The target was a VWA-like domain-containing protein from a Gammaproteobacteria bacterium.

Target sequence: MIVAVDTSGSISETEIEQFISEIDAIKSLLRARITLLACDAGLAPDCPWVFESWDEFRLPGNIIGGGGTRFTPVFDWADMQDSAPDLLVYFTDADGPFPQQMPQYPVLWLVKGKTAVPWGQRVQLN

Starting minibinder sequence: DRAAIRRLRRKIREKTGETRRWRRRFAAAYASGSPQAAELERIALFLEDILDLLQKTLGVVERQAQ

Backbone model:
């Protein structure tokens, strides 16, 4: 399971922490391994952070962001892995350029604000 | 995994009940003009968001188990 967080600065650290806490609960219910990615205009330099099924899922220390909004780097990273994720969850305000092609795995966009997503499933956050 | 599906369904039932209770509290506070209505609305909206996430996650897990 891949979890991606938009770190462009449009979403507060408090909102990100609340998201991480709720995904940790889902991780426990699924007994899932989580790979965390942080992305503004590109992937954060310390990506990925891996949380095994027995680890607590938590936000690492200060993640450097604020450099714009692109989603493609997350999907390019996922496409380079040996196997596709069974699920990708993306927390964002959806205010940036999207990959043109939908991936072959399910994507849940957790969207802060009212912007639509071009594909995948959308969960409204507020 | 059927065990994961059962755990998700149980969590969804619990969260559904919790969400309904907080919506009732918000509705009462709003109708009475209580200063607490805004905070109760925030709590209810957050719970609704979590319930939607759980339901969509369950849908993904169920499709993959087929």
């Amino acid at each position: 399971m891949i979890v991606a967080v938009d770190t462009s600065g449009s979403i507060s650290e408090t909102e990100i922490e609340q998201f991480i806490s709720e995904i940790d609960a889902i991780k426990s219910l699924l007994r899932a391994r989580i790979t965390l990615l942080a992305c503004d205009a590109g992937l954060a330099p310390d990506c990925p952070w891996v949380f095994e099924s027995w680890d607590e899922f938590r936000l690492p220390g200060n993640i450097i962001g604020g450099g714009g909004t692109r989603f493609t780097p997350v999907f390019d990273w996922a496409d380079m892995q040996d196997s596709a994720p069974d699920l990708l969850v993306y927390f964002t305000d959806a205010d940036g350029p999207f990959p043109q092609q939908m991936p072959q795995y399910p994507v849940l966009w957790l969207v802060k604000g009212k912007t639509a997503v071009p594909w995948g499933q959308r969960v409204q956050l507020n | 995994d059927r065990a994961a599906i059962r755990r998700l369904r149980r969590k969804i039932r619990e969260k559904t009940g919790e969400t309904r209770r907080w919506r009732r509290r918000f509705a009462a506070a709003y109708a009475s003009g209580s200063p607490q209505a805004a905070e109760l609305e925030r709590i209810a909206l957050f719970l609704e968001d979590i319930l939607d996430l759980l339901q969509k996650t369950l849908g993904v897990v169920e499709r993959q188990a087929q």

Nothing here rests on a binding measurement: every structure and every effect was predicted.

We began with R7→L in the binder's first helix, and the design ranked far worse than the start. The arginine had rested against the target's L29 and hydrogen-bonded to its backbone, despite the like charge of the target's R31 nearby. Leucine removed that charge, but its side chain cannot donate a hydrogen bond, and the binder was no longer placed with confidence. The bond may have mattered more than the repulsion.

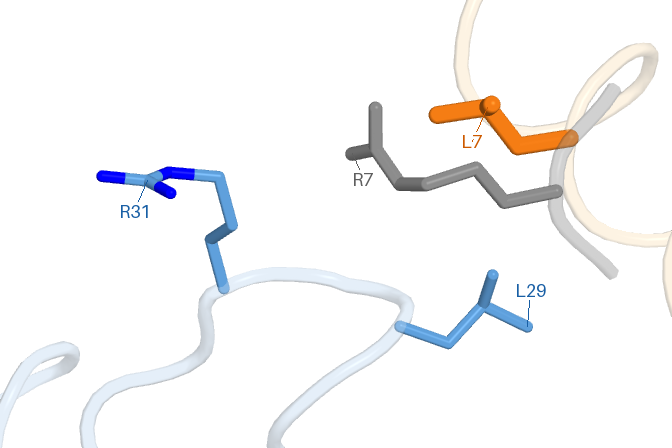
R7→L beside the target's L29 and R31, with the old side chain in gray, the new one in orange and target residues in blue. These views use one predicted model apiece and draw its polar contacts as dashes; only those that persist from model to model count as bonds in the text.

With K56→W, in the binder's second helix, the modelled interface deteriorated sharply. The lysine had lain against the target's L108 and donated a hydrogen bond to the backbone of R122. No reliable binding arrangement emerged with tryptophan, whose rigid ring probably could not copy that slender reach.

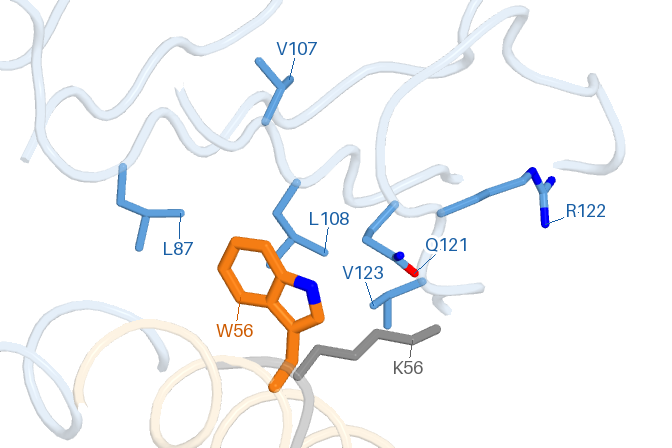
K56→W among the target's L87, V107, L108, Q121, R122 and V123.

L54→M, also in the second helix, came out behind in the prediction. Methionine touched the target's I26 just as leucine had. Elsewhere, the binder's L53 gained the target's I23, while the binder's L8 lost L29 and L30. The longer, more flexible side chain may have shifted how the helices sat on the target.

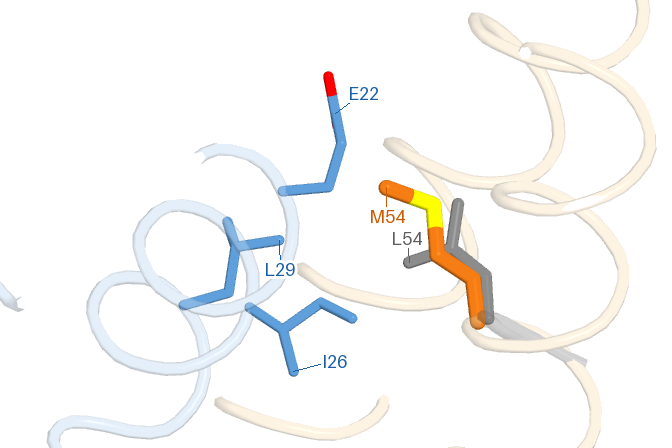
L54→M with the target's E22, I26 and L29.

The next design paired L53→V with T57→N and was computed to be highly unfavorable. The binder's L53 had nestled against the target's I26 and L110, while T57 had only brushed I26, L30 and L108. The pair left the docking uncertain. Shortening a leucine and putting an amide among greasy residues could each have hurt, and their effects could not be separated.

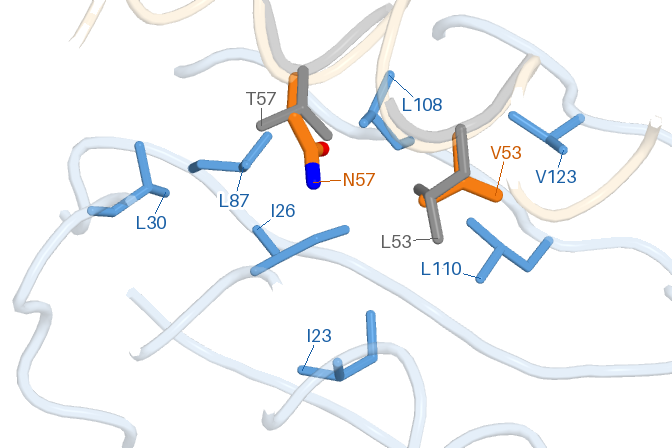
L53→V and T57→N, overlaid on the earlier pose, with the target's I23, I26, L30, L87, L108, L110 and V123.

D52→G was predicted to be very harmful. The aspartate had leaned on V123 in a strand of the target, and without it the model found no convincing placement. Glycine removes the side chain and tends to loosen the middle of a helix, so either effect might have been responsible.

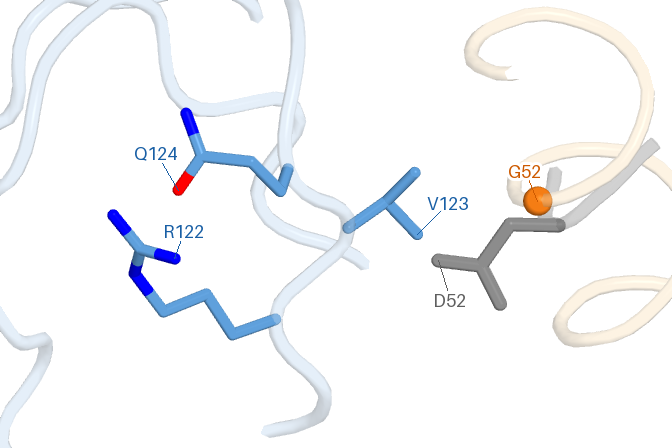
D52→G near the target's R122, V123 and Q124.

R7→Y ranked far below the running best, which was still the starting design. Tyrosine offered a ring that could in principle cover the target's L29, but the complex became too uncertain to read. A stiff aromatic side chain was presumably a poor substitute for arginine in reaching that residue's backbone.

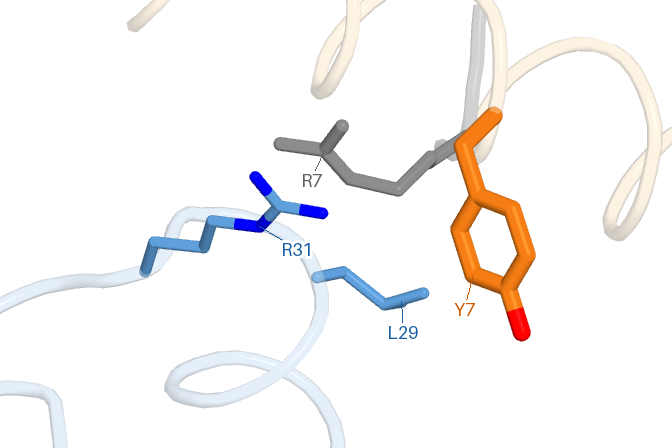
R7→Y, overlaid on the earlier pose, with the target's L29 and R31.

K56→D also fell far behind in the prediction, leaving no dependable pose. A negative charge might seem suited to the neighborhood of the target's R122, but the lysine had bonded to that residue's backbone. Aspartate cannot donate such a bond and has little hydrocarbon to lay against L108. Like tryptophan, it lacked the long, flexible donor that this site seemed to need.

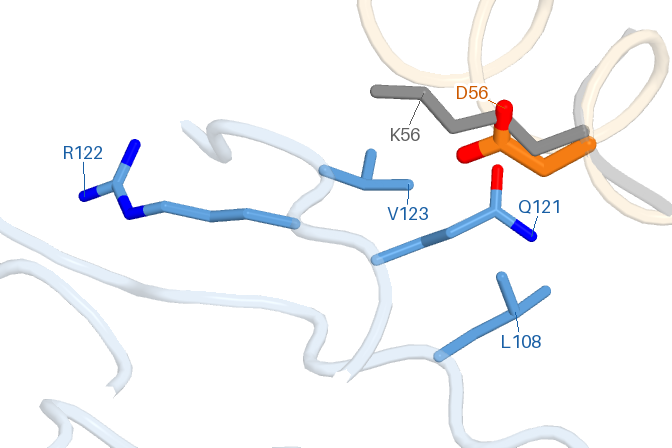
K56→D, overlaid on the earlier pose, with the target's L108, Q121, R122 and V123.

For R42→T, in the second helix, the computed effect was unfavorable. Neither side chain made lasting contact with the target, yet the binder's D49 lost the target's L125, and its D52 lost V123. The effect looked indirect, perhaps because threonine supports a helix less well than arginine.

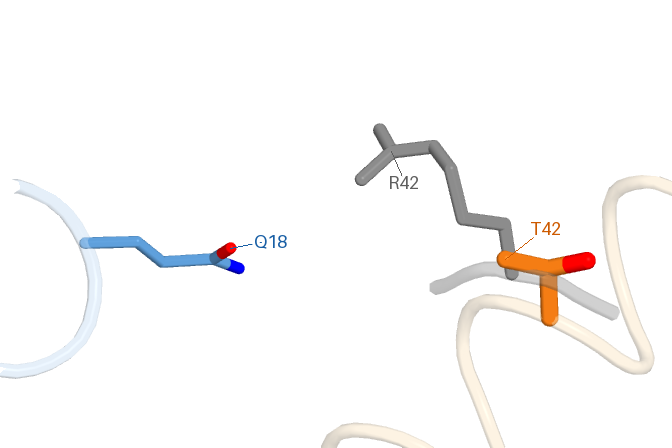
R42→T with the target's Q18.

R7→N together with I50→P ranked worse. Asparagine still touched the target's L29 but lost the backbone hydrogen bond. Proline met the target's Q18 and F19 as well as E22, which isoleucine had already touched. The binder's K11 and K15 gained salt bridges to E22 and its K56 reached Q121, but its L8 left L29 and L30, and K11 left L29. Those losses, or the strain of a proline within a helix, may have outweighed the gains, though neither change could be blamed alone.

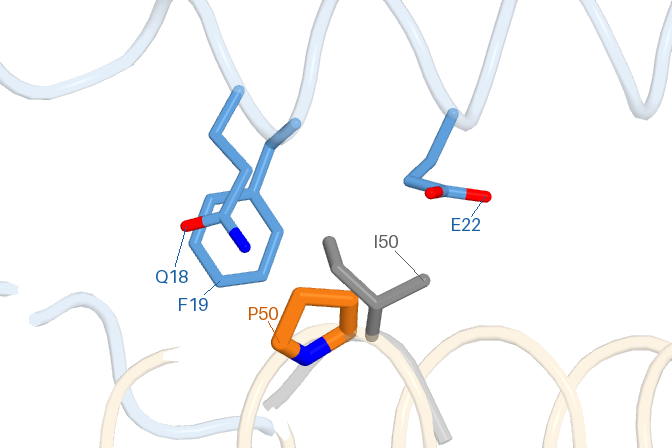
I50→P with the target's Q18, F19 and E22.

With K11→R, in the first helix, the modelled interface improved. Lysine had simply rested on the target's L29. Arginine kept that contact and added a salt bridge to E22, its longer reach apparently serving both a hydrophobic and an acidic neighbor on the same target helix. This design became the running best.

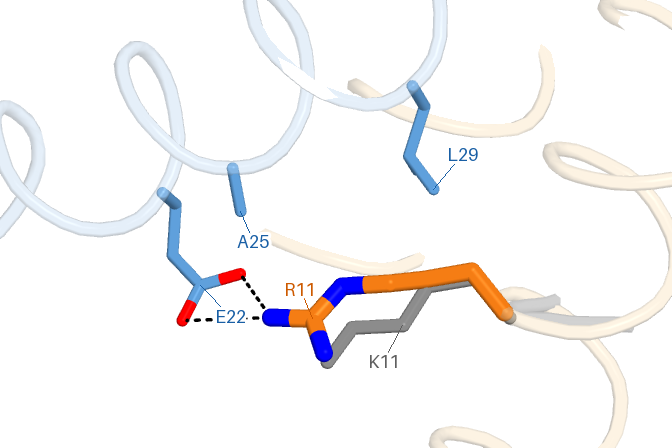
K11→R with the target's E22, A25 and L29.

On that background, A4→N with D52→N was predicted to do great harm. The binder's A4 had sat against the target's L30, and D52 now only skimmed R122, V123 and Q124. No trustworthy arrangement remained. A larger, polar residue may have fitted poorly beside L30, or the aspartate's charge may have mattered, but the pair did not tell us which.

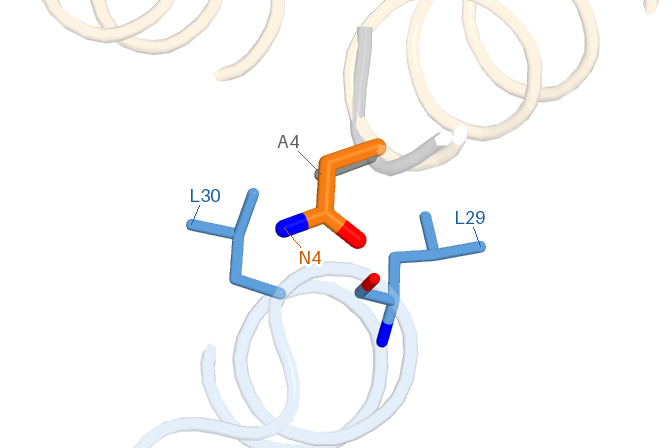
A4→N beside the target's L29 and L30.

T57→Q ranked far worse than the running best. The threonine had made only glancing contact with the target's I26, L30, L87 and L108, yet replacing it left the binder's position unresolved. All of those neighbors are hydrophobic, so a longer side chain ending in an amide probably lacked both room and hydrogen-bonding partners.

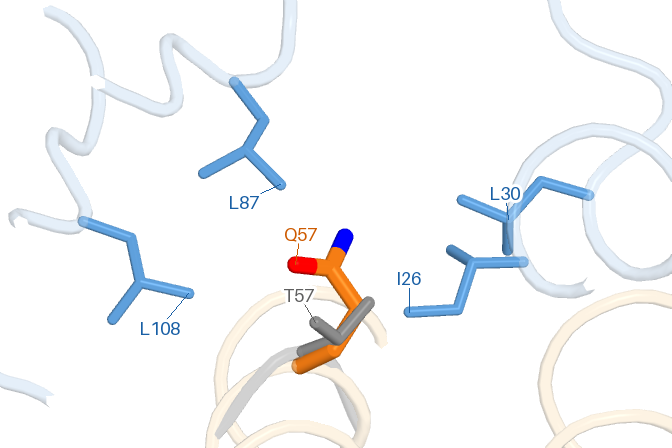
T57→Q, overlaid on the earlier pose, with the target's I26, L30, L87 and L108.

When I50→F was combined with T57→W, the modelled interface deteriorated severely. The binder's I50 had lain against the target's F19 and E22, and T57 had faced the hydrophobic patch around I26. Aromatic rings suit such surfaces chemically, but no credible docking was found. Crowding was a plausible cause, at either position or both.

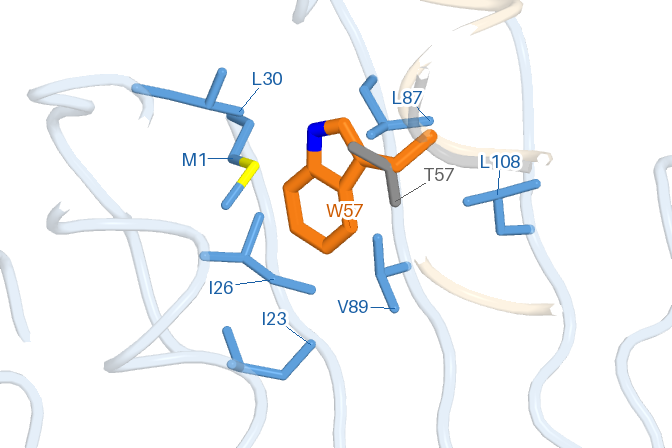
T57→W among the target's M1, I23, I26, L30, L87, V89 and L108.

R7→Q came out behind in the prediction. Glutamine kept contact with the target's L29 and removed the like charge near R31, but the backbone hydrogen bond disappeared, and the binder's R11 lost its own contact with L29. After leucine, tyrosine and asparagine, this again suggested that arginine's reach to the backbone was worth the nearby positive charge.

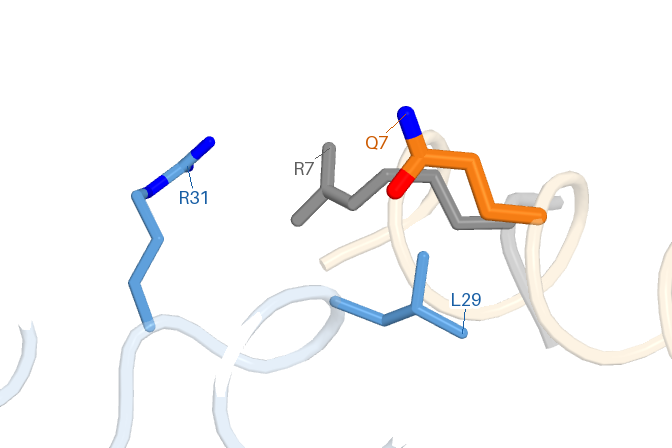
R7→Q with the target's L29 and R31.

A4→G was computed to be favorable. Alanine had pressed against the target's L30, whereas glycine only grazed L29 and L30, so the contacts did not explain the gain. Removing a methyl group near the start of the first helix may have let the binder settle more comfortably. The change joined R11 in the running best.

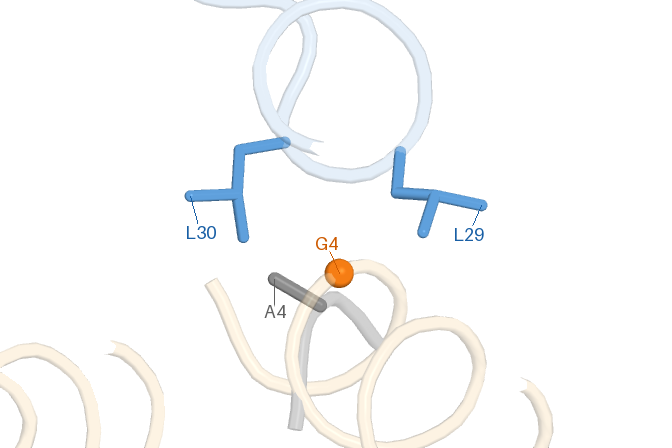
A4→G beside the target's L29 and L30.

L8→V, a turn further along that helix, ranked far worse. In the running best the leucine had only lightly touched the target's I26 and L29, and valine actually made firmer contact with L29 and L30. The contacts therefore gave no explanation. Valine's lower preference for helices, or altered packing within the binder, might have been the cost.

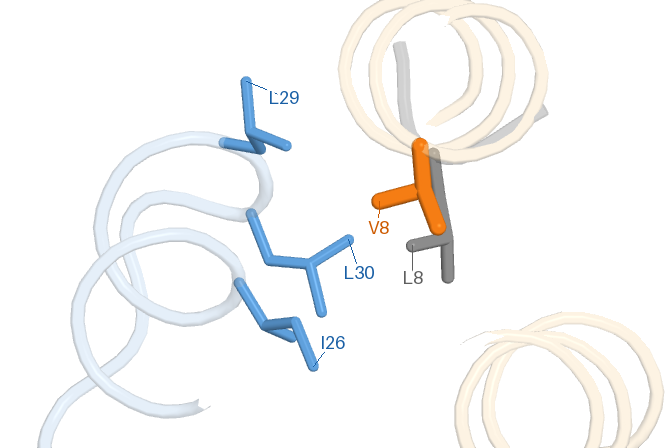
L8→V with the target's I26, L29 and L30.

E14→R with D49→S was predicted to be helpful. Position 14, in the first helix, had no persistent target contact before or after. In the second helix, D49 had touched the target's F19 and Q124 and hydrogen-bonded to N126. Serine kept F19 and bonded instead to the backbone of Q124, while the binder's D52 regained firm contact with V123. A small hydroxyl may have fitted this strand better, and the more positive charge may have suited the acidic target. Neither change could claim the credit alone, and both entered the running best.

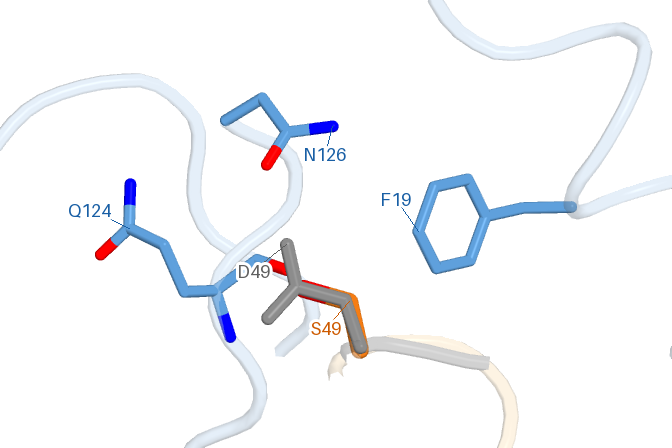
D49→S with the target's F19, Q124 and N126.

The prediction for L54→D was strongly unfavorable. The leucine had covered the target's I26 and touched E22, and with aspartate the binder had no well-defined placement. The change probably gave up hydrophobic packing while bringing a negative charge toward E22. Since methionine had also fallen short, leucine's shape seemed to count as well as its greasiness.

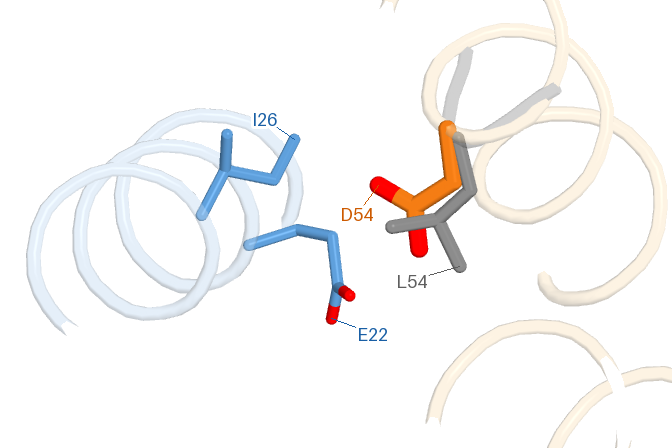
L54→D, overlaid on the earlier pose, with the target's E22 and I26.

K56→W, tried on the updated running best, again ranked far worse. Lysine here lay along the target's L108 and Q121 and still bonded to the backbone of R122. Tryptophan once more left the complex uncertain, so the gains elsewhere had apparently not relaxed this site's demands.

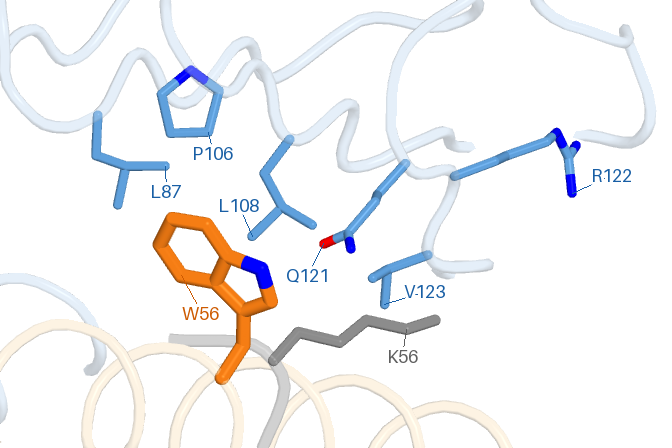
K56→W among the target's L87, P106, L108, Q121, R122 and V123.

The best design overall carried A4→G, K11→R, E14→R and D49→S. It ranked far better than the start, and its interface was predicted with confidence.

Final sequence: DRAGIRRLRRRIRRKTGETRRWRRRFAAAYASGSPQAAELERIALFLESILDLLQKTLGVVERQAQ

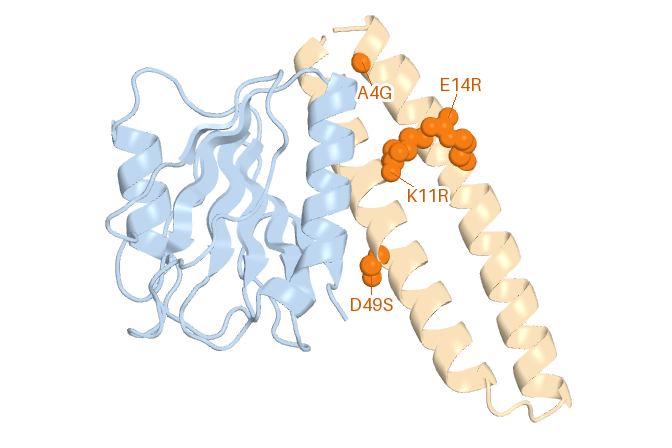
The whole final complex, with the target in pale blue, the binder in pale orange and the side chains that differ from the start as orange spheres.

What the predictions favored for this target was a closely fitted hydrophobic face with well-placed polar contacts around it. The binder's F46, I50, L53 and L54 covered the target's helix at Q18, F19, E22 and I26, with compact T57 also against I26. The binder's V60 met L87 and P106, and its V61 met L30, although positions 46, 60 and 61 were never varied.

Around that face, the predictions favored long, basic side chains on the binder: R7 for the backbone of the target's L29, R11 for both L29 and E22, and K56 for L108 and the backbone of R122. Small S49, favored in company with R14, bonded to the backbone of Q124, while D52 rested on V123 and the untested Q64 bonded to the backbone of D86. Glycine was preferred at binder position 4, and leucine at 8.

The predictions argued against replacing the binder's R7 or K56, adding bulk or an amide at 57, putting an acid or methionine at 54, or using glycine at 52. They also warned against treating lightly engaged positions such as 8, 42 and 57 as free to change, and against assuming that more contact meant stronger predicted binding.